A minibinder for a Sphingomonadaceae Rieske domain

The binder covered a patch of strands and loops on its target, a Rieske domain-containing protein from Sphingomonadaceae. The strands presented a tryptophan and charged side chains, while one loop was rich in proline.

Target sequence: MKNEDRIEVAKLAELAAGESRAFCVRRQPILVCNSGGKIYAVANECSHAFQALEAGRIGAGWIACPAHGTRFDLATGEPLNPPAVENIATFPVEIENGRIFVDVSSIA

Starting binder, a helical protein of 74 residues: PSEEEIERELAREDAEFLYEVRSSFPTEELEIYIRLVKEWIAENKGKTAKEKKRAYRSNKRVYKKLLKERRRRQ

This is the structural model for those sequences.
Amino acid sequence: MKNEDRIEVAKLAELAAGESRAFCVRRQPILVCNSGGKIYAVANECSHAFQALEAGRIGAGWIACPAHGTRFDLATGEPLNPPAVENIATFPVEIENGRIFVDVSSIA
Amino acid sequence: PSEEEIERELAREDAEFLYEVRSSFPTEELEIYIRLVKEWIAENKGKTAKEKKRAYRSNKRVYKKLLKERRRRQ
């Protein structure tokens, strides 16, 4: 991961299990989620209605869109139920000394 | 969390969704969701990943309940 593509977004202590935090990096809305102590980064937009995901409930490995309830797998971005049919983007995460970094190299 | 806890979490989510369907969905919306869940099940049959199998069981359960609700409205 190039230094410029490695973005520190939060400290682990700042993001409790079940919480998420929204960022905008290179004009891409990103949501960083803590699911049961594991940190994920996904596009902060539901693929069905383009609704922001940041108000959505977080469960074991998923986040539910607040508009229509599609749960997205946080590791893969795949919808686990309708109405969404398309994946949301995911971004690699690294934890280093309690600091959360997101790899944004996939963003132009 | 244990597999049992994860399944209970999904069962609660499914129950909340089904309550919303029964209390708030017009029949046209119910028919749309029945079609969408049926299509999801067909496209995801035979997936081997644990998360996919879990979602498959959940969607099949929801599908059966949506069909029951449609029948109740008739």

All structures and binding outcomes described here were computed, not measured. Each design made one or two swaps in the parent, meaning the best binder up to that point.

Design 1. E9R changed a helix 1 glutamate that lay against target G59 and W62 and hydrogen-bonded to W62 and the A60 backbone. The swap was predicted to hurt binding badly. No reliable bound arrangement emerged, perhaps because the longer, positive arginine could not take over glutamate's role as a hydrogen-bond acceptor.

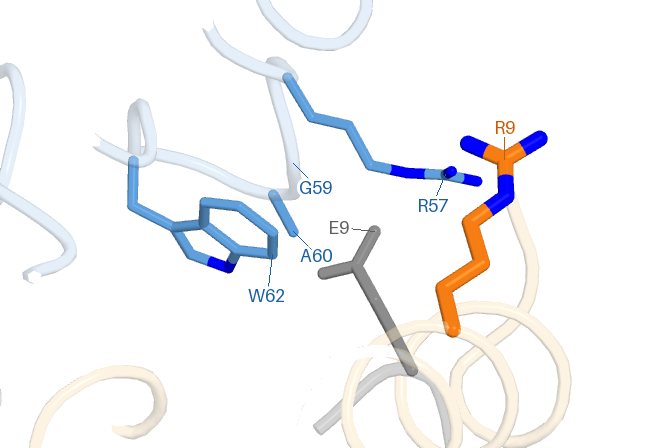
E9R with target R57, G59, A60 and W62, showing the old side chain in gray, the new in orange and target residues in blue. Only one of the repeated predictions is pictured each time, with dashes for its possible hydrogen bonds; the text goes by what most predictions agree on, which may be fewer bonds.

Design 2. Y33V replaced a helix 2 tyrosine that rested on target P83. According to the prediction, this variant bound worse than the parent. Valine made no lasting contact, and binder E9 lost its hold on target G59 and W62. Aromatic rings pack well against proline, and valine was probably too short to substitute.

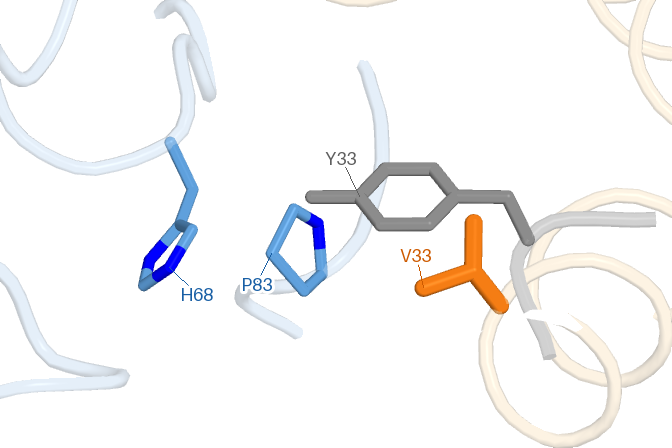
Y33V with target H68 and P83.

Design 3. E9S shortened the glutamate that contacted target G59, A60 and W62. With serine introduced, modelled binding weakened sharply. Serine only grazed W62. Together with the arginine result, this suggested that the starting pose needed both glutamate's reach and its carboxylate.

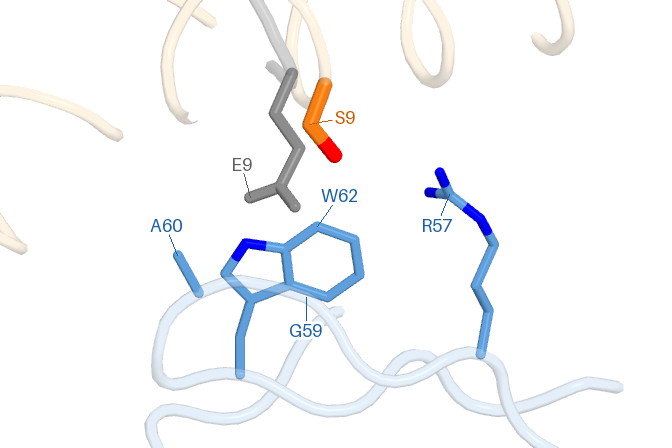
E9S with target R57, G59, A60 and W62.

Design 4. V37I enlarged a helix 2 valine that sat against target P82. Predicted recognition of the target improved, and this variant became the parent. Isoleucine kept the P82 contact and may have filled the space better, but binder W40 and N59 lost some packing, so the contacts did not clearly explain the gain.

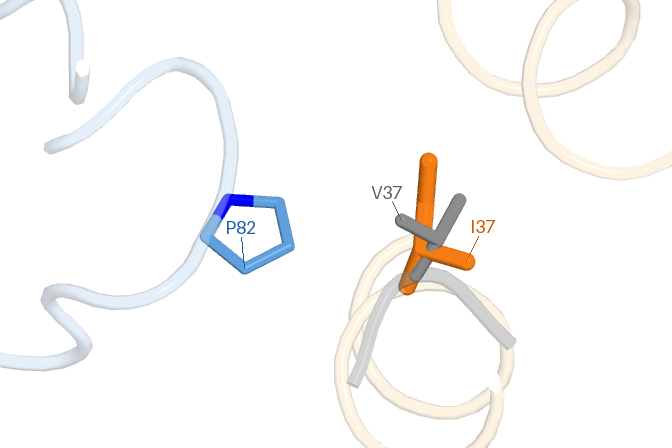
V37I with target P82.

Design 5. K52M replaced a helix 3 lysine that lay along target E78 and formed a salt bridge with it. The computed change in binding was an increase, and the swap was kept. Methionine preserved the packing, binder K47 took over the salt bridge, and binder W40 regained target N81 and P82. Position 52 apparently needed no charge of its own.

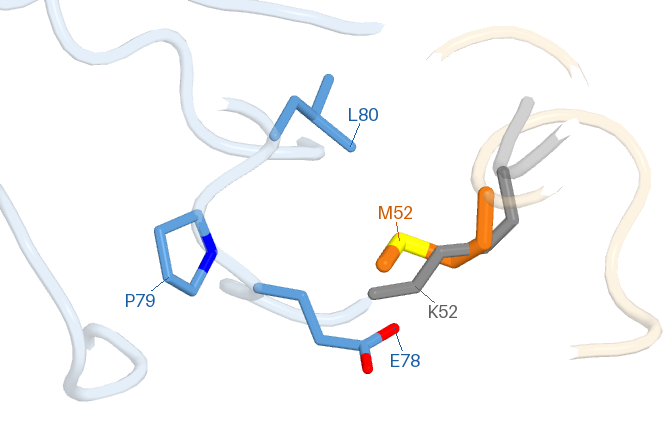
K52M with target E78, P79 and L80.

Design 6. R22Y changed a helix 1 arginine with no stable target contact, and E51S changed a helix 3 glutamate close to the similarly negative target D73. The pair was predicted to help binding and was carried forward. Y22 hydrogen-bonded to target N81 and the P82 backbone, while S51 replaced a likely repulsion with a hydrogen bond to D73. The binder also shifted: its E9 lost contacts, its L10 settled on target A60, and its D14 engaged target W62. Either swap, or both, could have produced the gain.

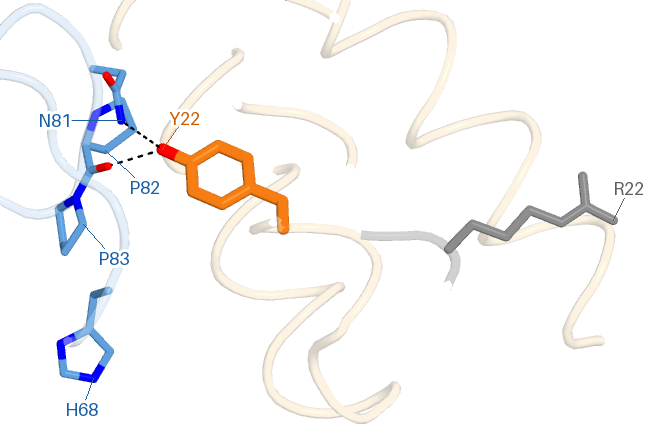
R22Y with target H68, N81, P82 and P83, the old binder overlaid on the new pose.

Design 7. L18Y replaced a helix 1 leucine that leaned on target N81. The prediction had this variant binding worse than the parent. Tyrosine kept the contact and even added a hydrogen bond to N81, so the contacts left the loss unexplained. Its large ring may have fitted awkwardly.

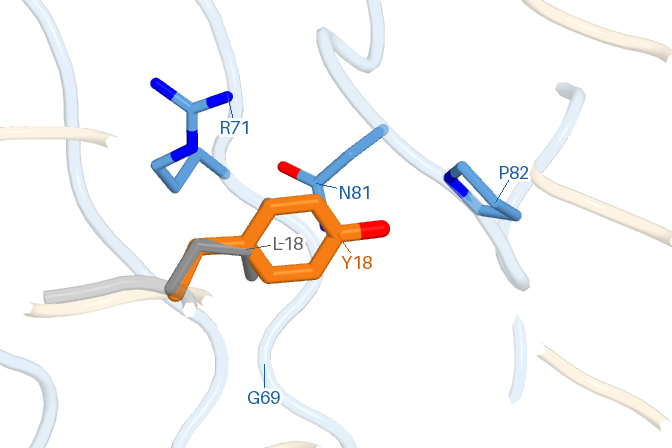
L18Y with target G69, R71, N81 and P82.

Design 8. D14Q and Y22F both altered helix 1. D14 had packed against and hydrogen-bonded to target W62 and formed a salt bridge with target R71, while Y22 had bonded to target N81 and P82. With both swaps introduced, expected binding fell steeply. Glutamine still reached W62 and R71 but could not pair charges, and phenylalanine, lacking the hydroxyl, merely brushed the target. Either loss could have been responsible.

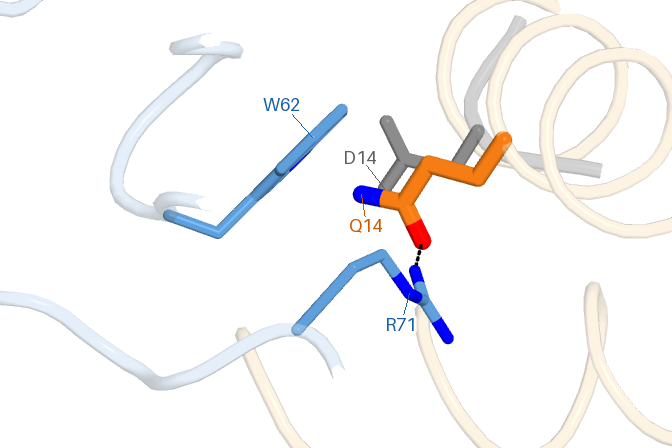
D14Q with target W62 and R71.

Design 9. L18Q put a polar side chain in place of the leucine beside target N81. Predicted recognition was about equal to that of the parent, which was retained. Glutamine kept that contact and hydrogen-bonded to target R71, but binder N59 lost its own bond to R71, so the changes may have cancelled.

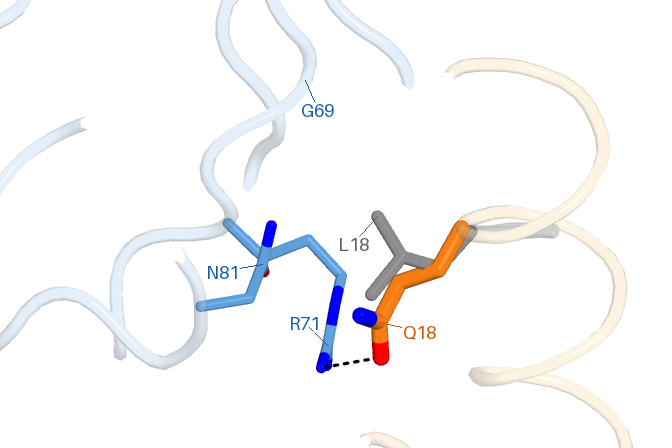
L18Q with target G69, R71 and N81.

Design 10. L10F and R54K changed two binder residues that met target A60: the helix 1 leucine packed against it, and the helix 3 arginine hydrogen-bonded to its backbone. The computed effect on binding was a large decrease. Phenylalanine still touched A60, whereas lysine found no consistent partner despite keeping the charge. The lost bond was a plausible cause, although the ring's bulk could not be excluded.

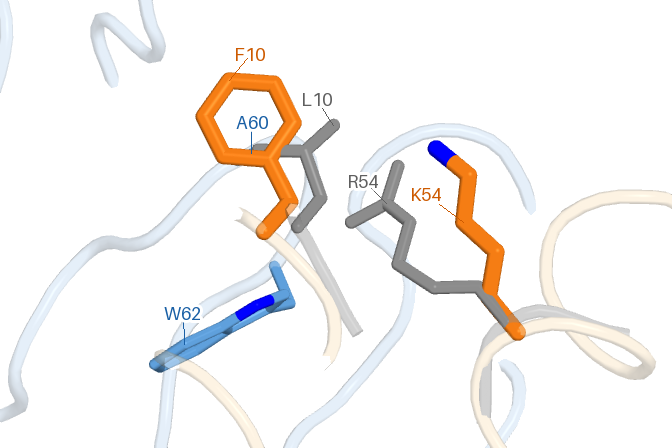
L10F and R54K with target A60 and W62.

Design 11. L10E placed a charge where leucine had rested on target A60. The swap was predicted to hurt binding. Glutamate scarcely contacted A60, probably because a carboxylate favors water over alanine's small, nonpolar side chain.

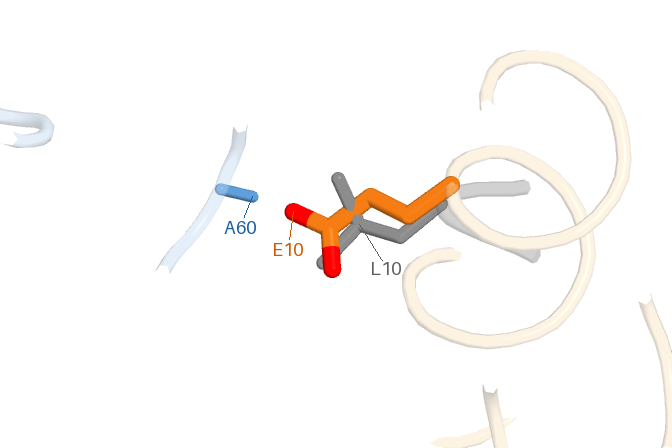
L10E with target A60.

Design 12. V21I enlarged a helix 1 valine that skimmed target H68 and G69, and S51K replaced the serine bonded to target D73. According to the prediction, the variant bound worse than the parent. Isoleucine settled against G69, but lysine only grazed target D73, T76 and E78, forming no salt bridge with either acid. Losing serine's bond may have mattered, though the swaps were not tested separately.

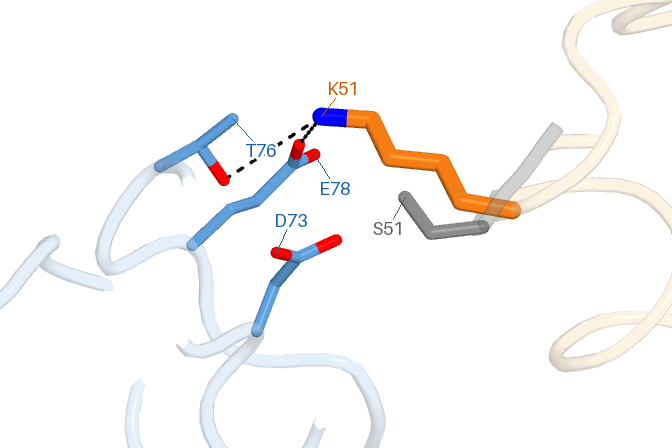
S51K with target D73, T76 and E78.

Design 13. F25Y added a hydroxyl to a binder loop phenylalanine that lay against target H68. With tyrosine in place, modelled binding stayed about the same, and the parent was kept. A hydrogen bond to the target A67 backbone replaced the H68 packing, apparently an even trade.

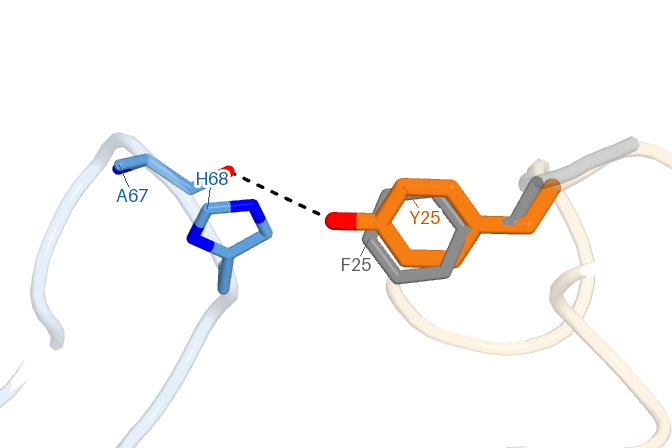
F25Y with target A67 and H68.

Design 14. S51V changed only the helix 3 serine that hydrogen-bonded to target D73. Predicted recognition was far poorer than in the parent. Valine hardly touched D73, and binder L36, W40 and R54 lost contacts too. Alongside the glutamate and lysine variants, this suggested that the site suited a small hydrogen-bond donor.

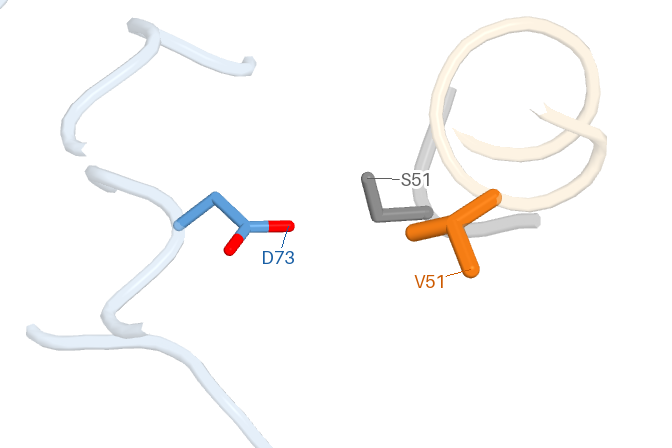
S51V with target D73.

Design 15. L18H and Y22H replaced the leucine resting on target N81 and the tyrosine bonded to target N81 and P82. The computed change in binding was negligible, so the parent stood. H18 kept the N81 contact, while H22 bonded to the target H68 backbone and lay against G69. Binder Y33 picked up a bond to N81, so the rearranged polar contacts may have compensated for those lost.

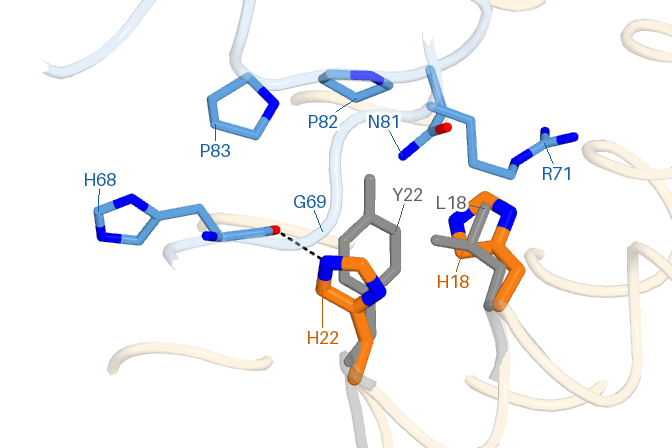
Y22H and L18H with target H68, G69, R71, N81, P82 and P83.

Design 16. D14M and F17W altered helix 1, where the aspartate held target W62 and R71 and the phenylalanine nestled among target R57, W62, A64 and R71. The pair was predicted to hurt binding severely. Both new residues still touched R71, and methionine reached target L80, but neither contacted W62. The salt bridge and binder N59's bond to R71 also disappeared. These losses probably mattered, but could not be assigned to one swap.

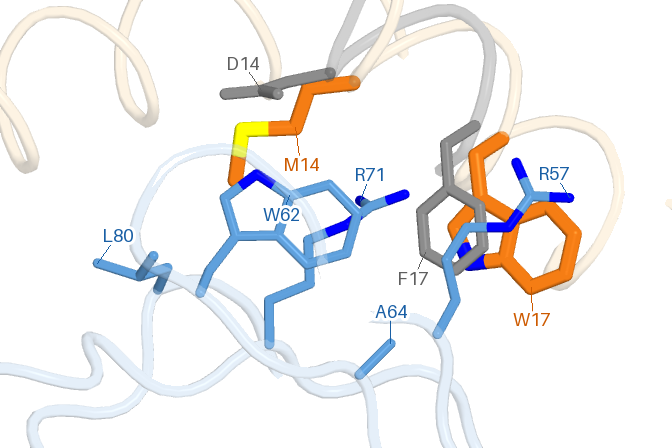
F17W and D14M with target R57, W62, A64, R71 and L80.

Design 6 was the best overall, carrying R22Y, V37I, E51S and K52M. It was predicted to bind far better than the starting binder, with a confidently modelled interface.

Final sequence: PSEEEIERELAREDAEFLYEVYSSFPTEELEIYIRLIKEWIAENKGKTAKSMKRAYRSNKRVYKKLLKERRRRQ

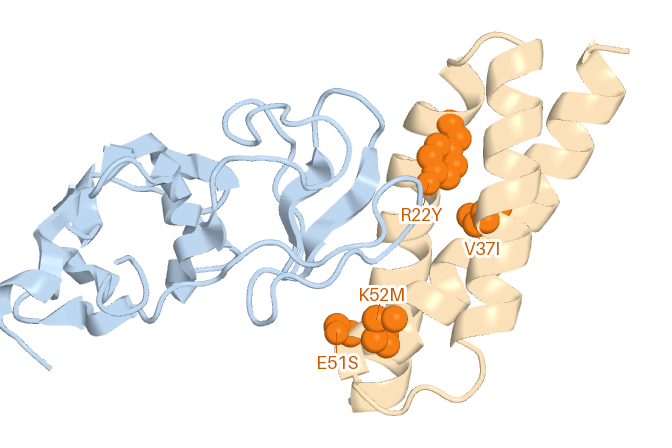
The final complex, with the target in pale blue, the binder in pale orange and side chains differing from the start as orange spheres.

The predictions favored aromatic and aliphatic cover for the target's proline-rich loop: binder Y33, L36, W40 and A55 over target L80, P82 and P83, supported by isoleucine at 37 and methionine at 52. Across the strands, they favored a small donor at binder position 51 facing target D73, and an acid at 14 with phenylalanine at 17 against target W62 and R71. Binder L10 and R54 held target A60, and a ring able to hydrogen-bond suited position 22. The evidence for 14, 17, 22 and 54 came only from paired swaps, and L36, W40 and A55 were never varied.

Binder positions 18 and 25 tolerated some polar replacements, but a new hydrogen bond alone did not ensure better predicted binding. The predictions argued against tyrosine at 18, an acid at 10, valine or a charged side chain at 51, trading the ring at 33 for valine and, in the starting pose, replacing E9 with arginine or serine.